Substitutions in a minibinder against a Zunongwangia DUF1508 protein

A loop arginine, flanked at the interface by isoleucines, stood out on the target, a DUF1508 domain-containing protein from Zunongwangia. Facing it was an 84-residue helical minibinder. All structures and binding outcomes here were predicted by computer, not measured.

Target sequence: MYFKIYKESVGVFRFEFETVHGSFLFKGIGAFRSVDHCMKGITYFKSQSMYDSFFSRETDSGDNPYFLLVDQAGKRLGISDIYSSFTLMEQDINDLKNQIYAAPVEVILE

Starting binder: MRRRRIRREARRLLRRIERAIRRGRDAVSLLRELERLSEFMSDELGDAVLRLEFYLKRRGPRADRRRVERLFRDIVEAFNRDNR

Modelled complex:
């Protein structure tokens, strides 16, 4: 599992968290000014990832589960993909708590 | 602050996204434009847009039509609530 920082356009950077097979797990919400700005966001995620309160459990209008990654004030920092079950979502949350802190960061320029 | 202009542009994007979904065309770039506008509107709208954007990016042509329609309905409902 790893963070991927990429340039979307001039002055617009984003980051995602993926498996080594390229499956998307979650994305940082919003656009960032630079790789360094993305790294500050990623550093915050790593600092909070062990806490269950970092993961806000949500459902869409069809009761499909997803999670948000939130700061202590409830600001939305990240968003997951849609899950087919709460069990699958909770399994991924548990894995993420164990893996985000040490996850490497890959920067994709171009 | 030009909320009326941003809301008008967002409504135009919603109509284009709806047509793209109905015709089976790629809506991801339009959803990215709407995501950008939602930063000036509401968190609920932004979350709903992101959910559909990433579902379509991951599933592509294999996306379940009923789920796409539900996720799009969430966007429309959030858009309508933004002005409350």
């Amino acid at each position: 599992m790893y963070f991927k920082i990429y340039k979307e356009s001039v002055g617009v950077f984003r980051f995602e968290f993926e498996t080594v097979h390229g499956s998307f797990l979650f994305k940082g919400i919003g656009a960032f000014r630079s790789v360094d700005h993305c790294m500050k966001g990623i550093t915050y995620f790593k600092s909070q990832s062990m806490y269950d309160s970092f993961f806000s459990r949500e459902t869409d209008s069809g009761d499909n589960p997803y999670f948000l990654l939130v700061d202590q004030a409830g600001k939305r920092l990240g968003i997951s993909d849609i899950y087919s079950s709460f069990t699958l979502m909770e399994q991924d949350i548990n894995d993420l708590k164990n893996q985000i802190y040490a996850a490497p960061v890959e920067v994709i320029l171009e | 602050m030009r909320r009326r202009r941003i809301r008008r542009e967002a409504r135009r994007l919603l109509r284009r996204i709806e047509r793209a979904i109905r015709r089976g065309r790629d809506a991801v770039s339009l959803l990215r434009e709407l995501e950008r506008l939602s930063e000036f509107m509401s968190d609920e709208l932004g979350d709903a847009v992101l959910r559909l954007e990433f579902y379509l990016k991951r599933r592509g042509p294999r996306a379940d039509r009923r789920r796409v329609e539900r996720l799009f309905r969430d966007i429309v409902e959030a858009f309508n609530r933004d002005n409350r």

Residues belong to the binder unless labelled as the target's. Helix 3 initially supplied most of the interface: D43 and D47 paired with that arginine, target R76, while L50 lay against target I29 and I79. Each step was made on the best design so far, the reference, and compared with it.

1. There was reason to expect that K57A/D74A would weaken binding. K57 on helix 3 had formed a salt bridge with target E16, and D74 on helix 4 a hydrogen bond with target S61. Alanine can make neither, but the variant could not be placed reliably, and either loss might have been responsible.

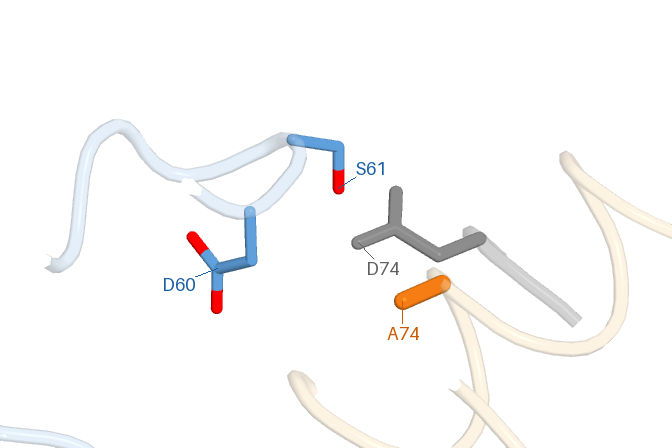
D74A beside target D60 and S61, with the old side chain gray, the new one orange and target residues blue. In every panel, a dashed line is a polar contact in that particular model; the text follows the consensus of the predictions, so the two can differ.

2. The D43W/R67L variant's predicted affinity decreased. Tryptophan removed the charge that paired D43 with target R76, while R67, on helix 4, had only grazed target N64 and I82. The missing salt bridge seemed the likelier cause, although no dependable complex emerged to support that.

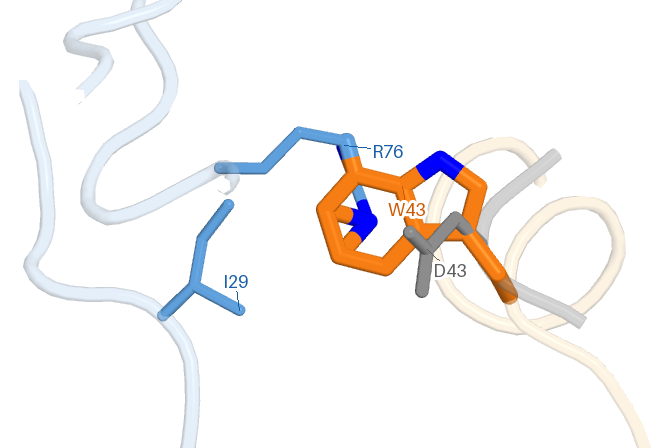
D43W with target I29 and R76.

3. E53Y was likely a wash for predicted binding. The helix 3 glutamate had paired with target K27, so its charge may have been dispensable. The variant's position on the target was uncertain, however, and E53 stayed.

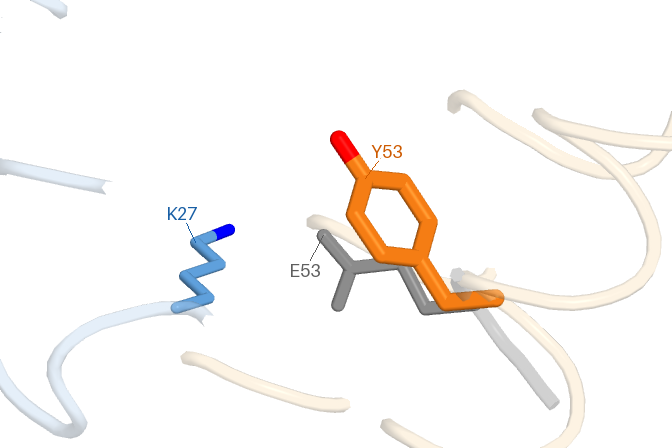
E53Y with target K27.

4. D74L probably impaired binding, as modelled. Leucine removed a negative charge close to target D60, but also the ability to hydrogen-bond with target S61. Without a trustworthy pose, I could only infer that this polar spot suited a polar side chain.

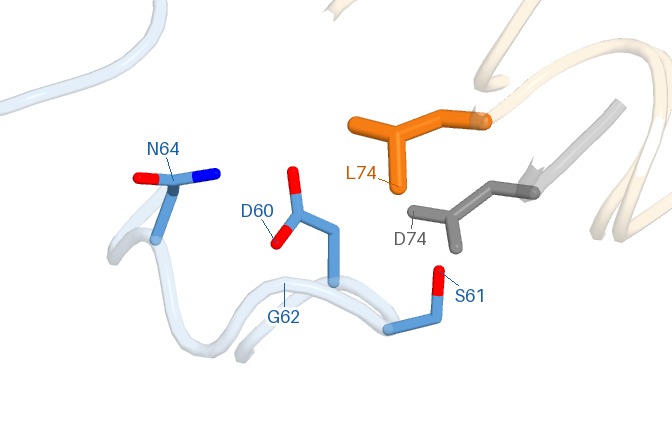
D74L with target D60, S61, G62 and N64.

5. Weaker binding was expected from R70K. The helix 4 arginine had only brushed target D60, S61, G62 and N64, and lysine preserved its charge. Those faint contacts did not explain the decline, and the variant's placement was unresolved.

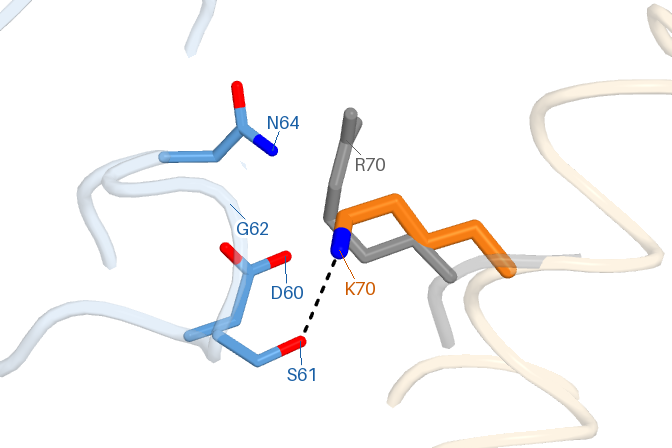
R70K with target D60, S61, G62 and N64.

6. The F54I variant's computed affinity increased greatly. On helix 3, isoleucine kept the phenylalanine's contacts with target F24 and K27 and added target D81, while neighbouring Y55 settled against target I82. A smaller, branched hydrophobic side chain may have let the helix seat better. This became the reference.

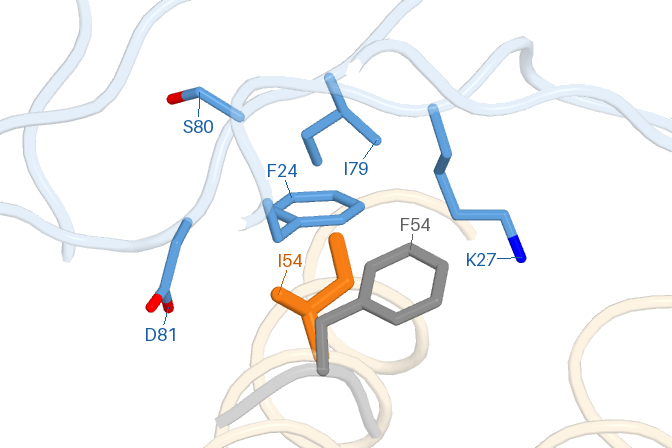
F54I with target F24, K27, I79, S80 and D81.

7. G46N/L50F/R59K, all on helix 3, was predicted to be a large setback. N46 gained a hydrogen bond to target R76, and F50 touched the same residues as the leucine had, target K27, I29 and I79. However, K59 lost the arginine's salt bridge to target D81, and I54 left target K27. The broken pair or crowding by the ring could have outweighed the new bond.

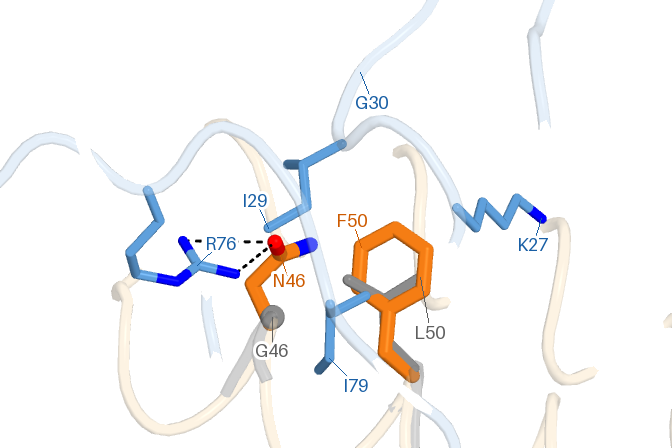
L50F and G46N with target K27, I29, G30, R76 and I79.

8. E39Q/I54G/D74H probably impaired binding severely in the prediction, and gave no reliable complex. E39, on helix 2, had scarcely reached target G30 and A31, whereas D74 had hydrogen-bonded to target S61. Glycine was my main suspect, since it removed the side chain against target F24, K27 and D81 and tends to destabilize helices.

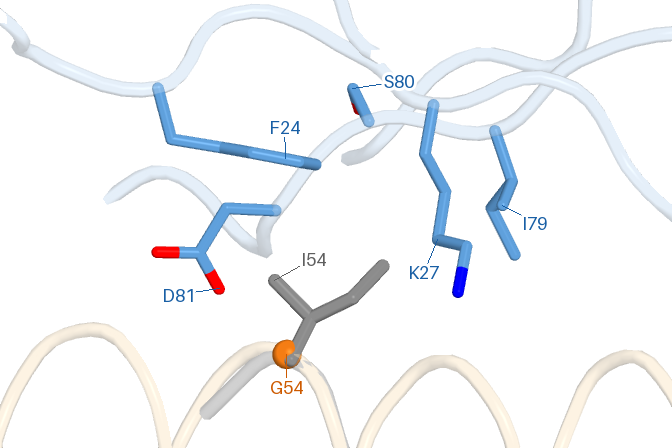
I54G, laid onto the earlier design's pose, with target F24, K27, I79, S80 and D81.

9. There was reason to expect much weaker binding from L50F/R67L. L50 had nestled among target K27, I29 and I79, while R67 was peripheral. The variant could not be positioned with confidence. Both substitutions had already appeared in unfavorable combinations, so a poor fit for phenylalanine was plausible but unproven.

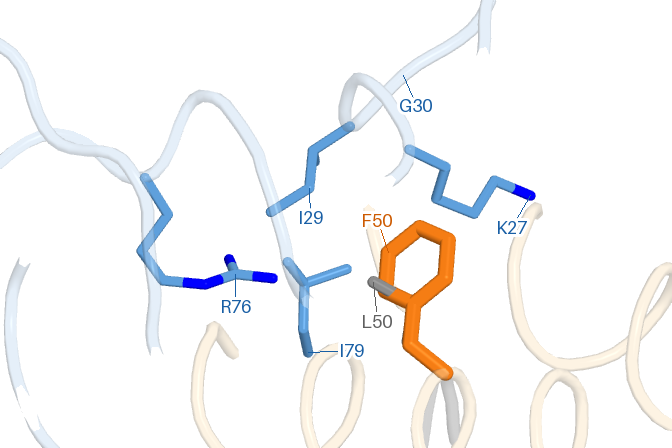
L50F with target K27, I29, G30, R76 and I79.

10. The R32W/I54G/R67Y variant's predicted affinity fell steeply. It gave up the salt bridge from R32, on helix 2, to target E8, stripped position 54 again and put a ring near target N64 and I82. Its pose was uncertain, but the parallel with step 8 cast further suspicion on glycine.

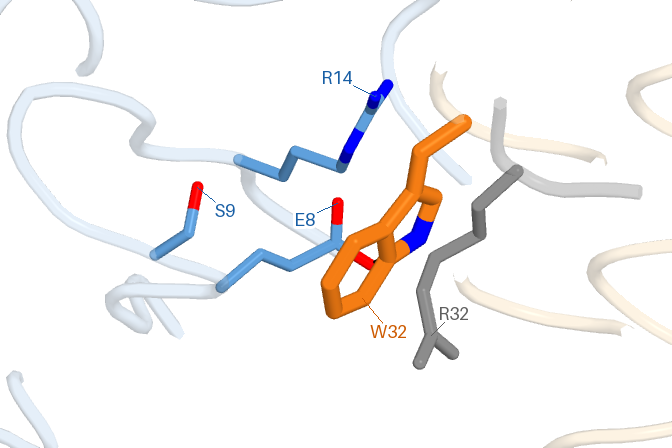
R32W with target E8, S9 and R14.

11. D47N was likely neutral for computed binding. Asparagine exchanged the salt bridge to target R76 for a hydrogen bond and also touched target L68. A neutral polar group of similar size apparently sufficed, but with no clear gain, D47 stayed.

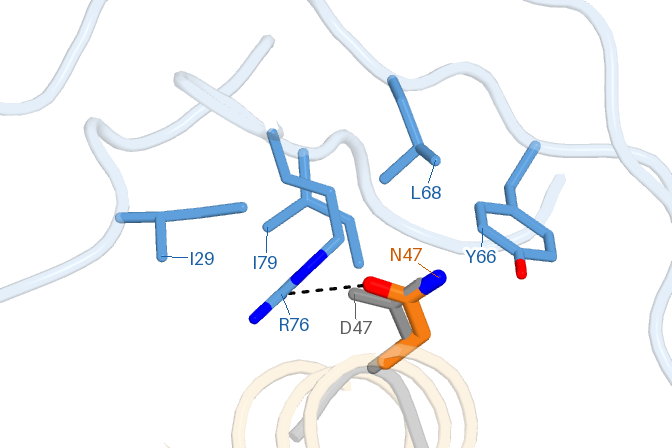
D47N with target I29, Y66, L68, R76 and I79.

12. R70Q/D82A probably improved binding, as modelled. Where arginine had skimmed the surface, Q70 hydrogen-bonded to target D60, S61 and N64 and rested against target G62, while R67 closed on target I82. Position 82, also on helix 4, had no lasting contact before or after. The amide, both donor and acceptor, seemed the likelier contributor, though it was not tested alone. Both substitutions entered the reference.

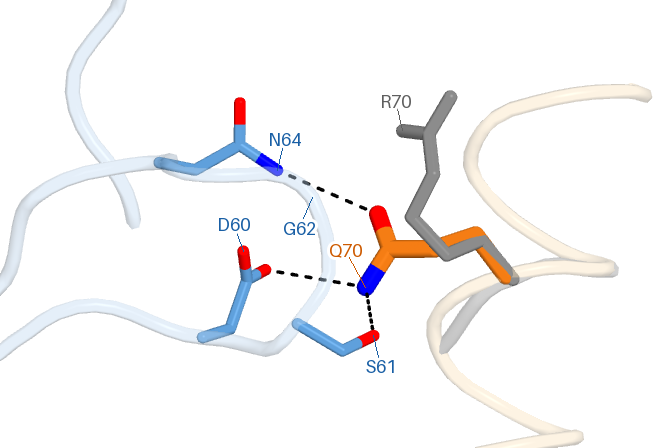
R70Q with target D60, S61, G62 and N64.

13. R32I/G46T/R67K was expected to strengthen binding. I32 leaned on target E8, which the arginine by then hardly reached; T46 only grazed target I29 and R76; and K67 kept target I82 but released target N64. On helix 2, E35 gained a salt bridge to target K27 and E39 one to target R14. These may have outweighed E35 approaching the like-charged target E8 and I54 leaving target K27. All three substitutions were carried forward, their separate effects unknown.

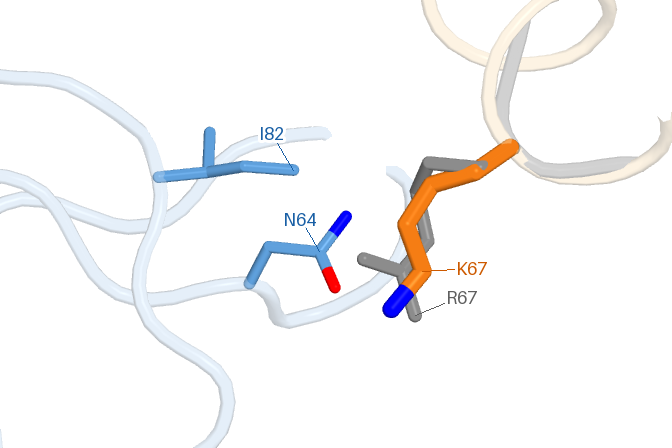
R67K with target N64 and I82.

14. The E35K/R51L variant's computed affinity decreased. K35 paired with target E8, but faced like charges at target R14 and K27, formerly the glutamate's partners. On helix 3, L51 touched target Y66 and I79 but lost the arginine's hydrogen bond to target Y66 and contact with target D60. K67 also left target I82. Either substitution could have cost more than was gained, including a restored contact between I54 and target K27.

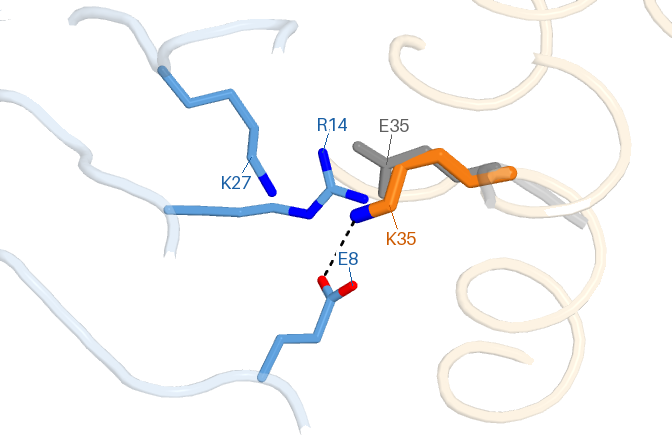
E35K with target E8, R14 and K27.

15. D47W/K67R was likely a major setback for predicted binding. W47 still touched target R76 but lost the salt bridge and the contact with target I79, and D43 disengaged from target R76 too. R67 regained target N64, and R58 reached target S23. Since earlier references had carried R67, I suspected that the bulky indole disrupted a site where asparagine had been tolerated.

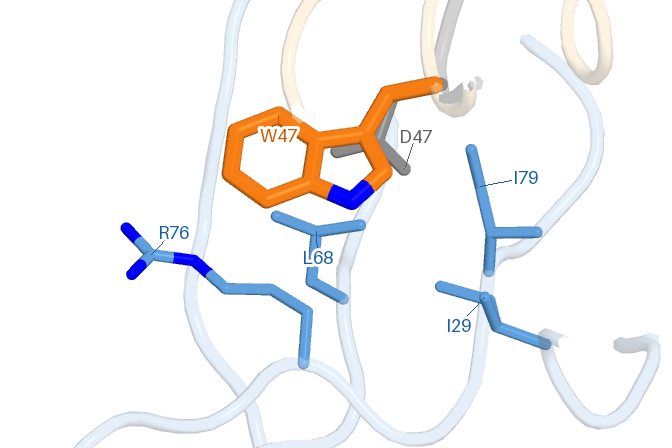
D47W with target I29, L68, R76 and I79.

16. E39Q/T46E/E77D probably made little difference to modelled binding. Q39 lost the salt bridge to target R14, while E46 gained one to target R76 and R36 hydrogen-bonded to target S9. Position 77, on helix 4, remained without a stable contact. Gains and losses may have cancelled, and the reference stood.

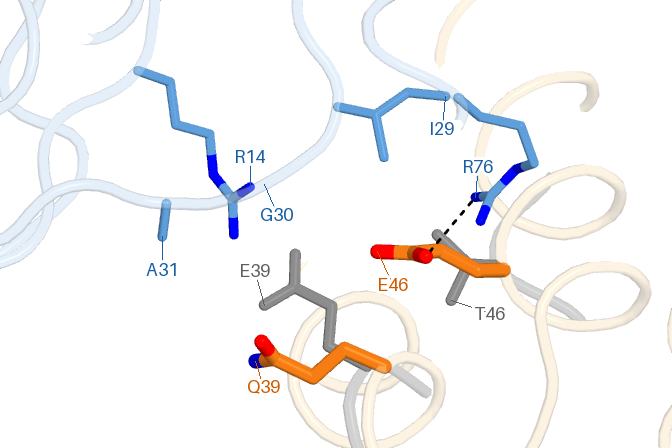
T46E and E39Q with target R14, I29, G30, A31 and R76.

17. There was reason to expect weaker binding from R51M/K57E/R58F, all on helix 3. M51 lay against target Y66, I79 and I82 without the arginine's hydrogen bond. E57 paired with target K27 but faced the like-charged target E16, and F58 kept target F24 while losing the salt bridge to target D81. Elsewhere, E35 lost target K27 and E39 lost target R14, which E53 picked up. The reshuffled charges probably matched the surface less well, though no single cause was isolated.

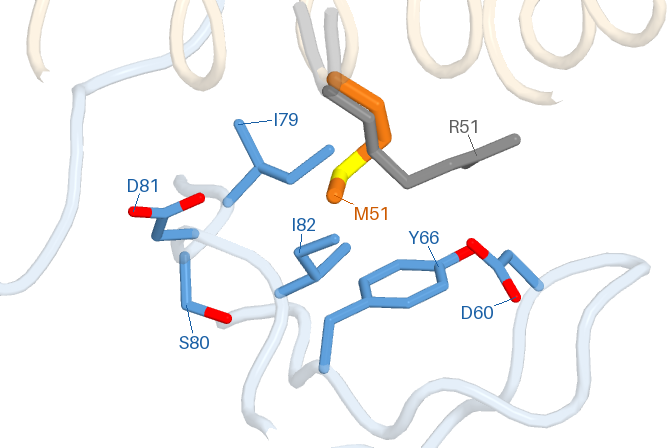
R51M with target D60, Y66, I79, S80, D81 and I82.

18. The Y55F variant's predicted affinity was maintained. Either ring on helix 3 rested against target I82, suggesting that the hydroxyl contributed little. K67 lost its own contact with target I82, and the substitution was not kept.

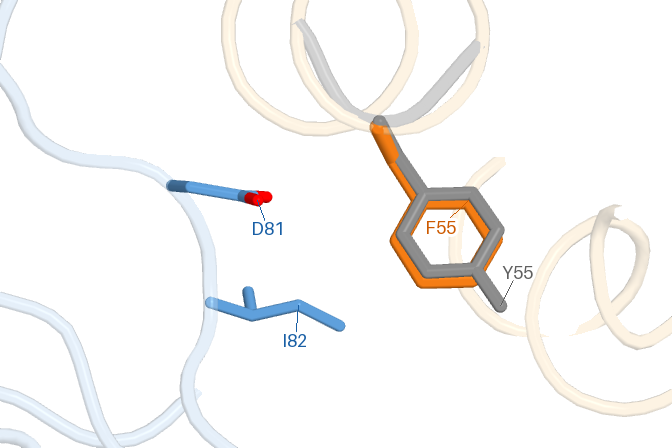
Y55F with target D81 and I82.

The best design was that of step 13, carrying R32I/G46T/F54I/R67K/R70Q/D82A. It was predicted to bind far better than the start, with a confidently modelled interface.

Final binder: MRRRRIRREARRLLRRIERAIRRGRDAVSLLIELERLSEFMSDELTDAVLRLEIYLKRRGPRADRRKVEQLFRDIVEAFNRANR

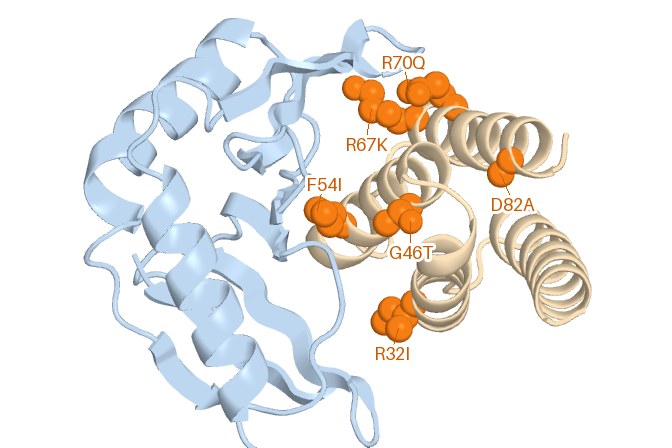
The final complex, with the target pale blue, the binder pale orange and side chains that differ from the start as orange spheres.

The predictions favored an aliphatic centre on helix 3: leucine at 50 against target I29 and I79, and isoleucine at 54 against target F24, the clearest single gain. Either tyrosine or phenylalanine served at 55. Around this centre they favored acids at 35 and 39 for target K27 and R14, and at 43 and 47 for target R76, with asparagine acceptable at 47. Basic residues suited the other partners: R51 for target D60 and Y66, K57 for target E16, and R58 and R59 for target D81. On helix 4, glutamine at 70 and aspartate at 74 suited the polar patch around target S61.

The computed results argued against lysine at 70 and leucine at 74, each tested alone. On the weaker evidence of combined substitutions, they also disfavored glycine at 54, large rings at 43, 47 or 50, hydrophobic replacements for R51, and charge reversals at 35 or 57.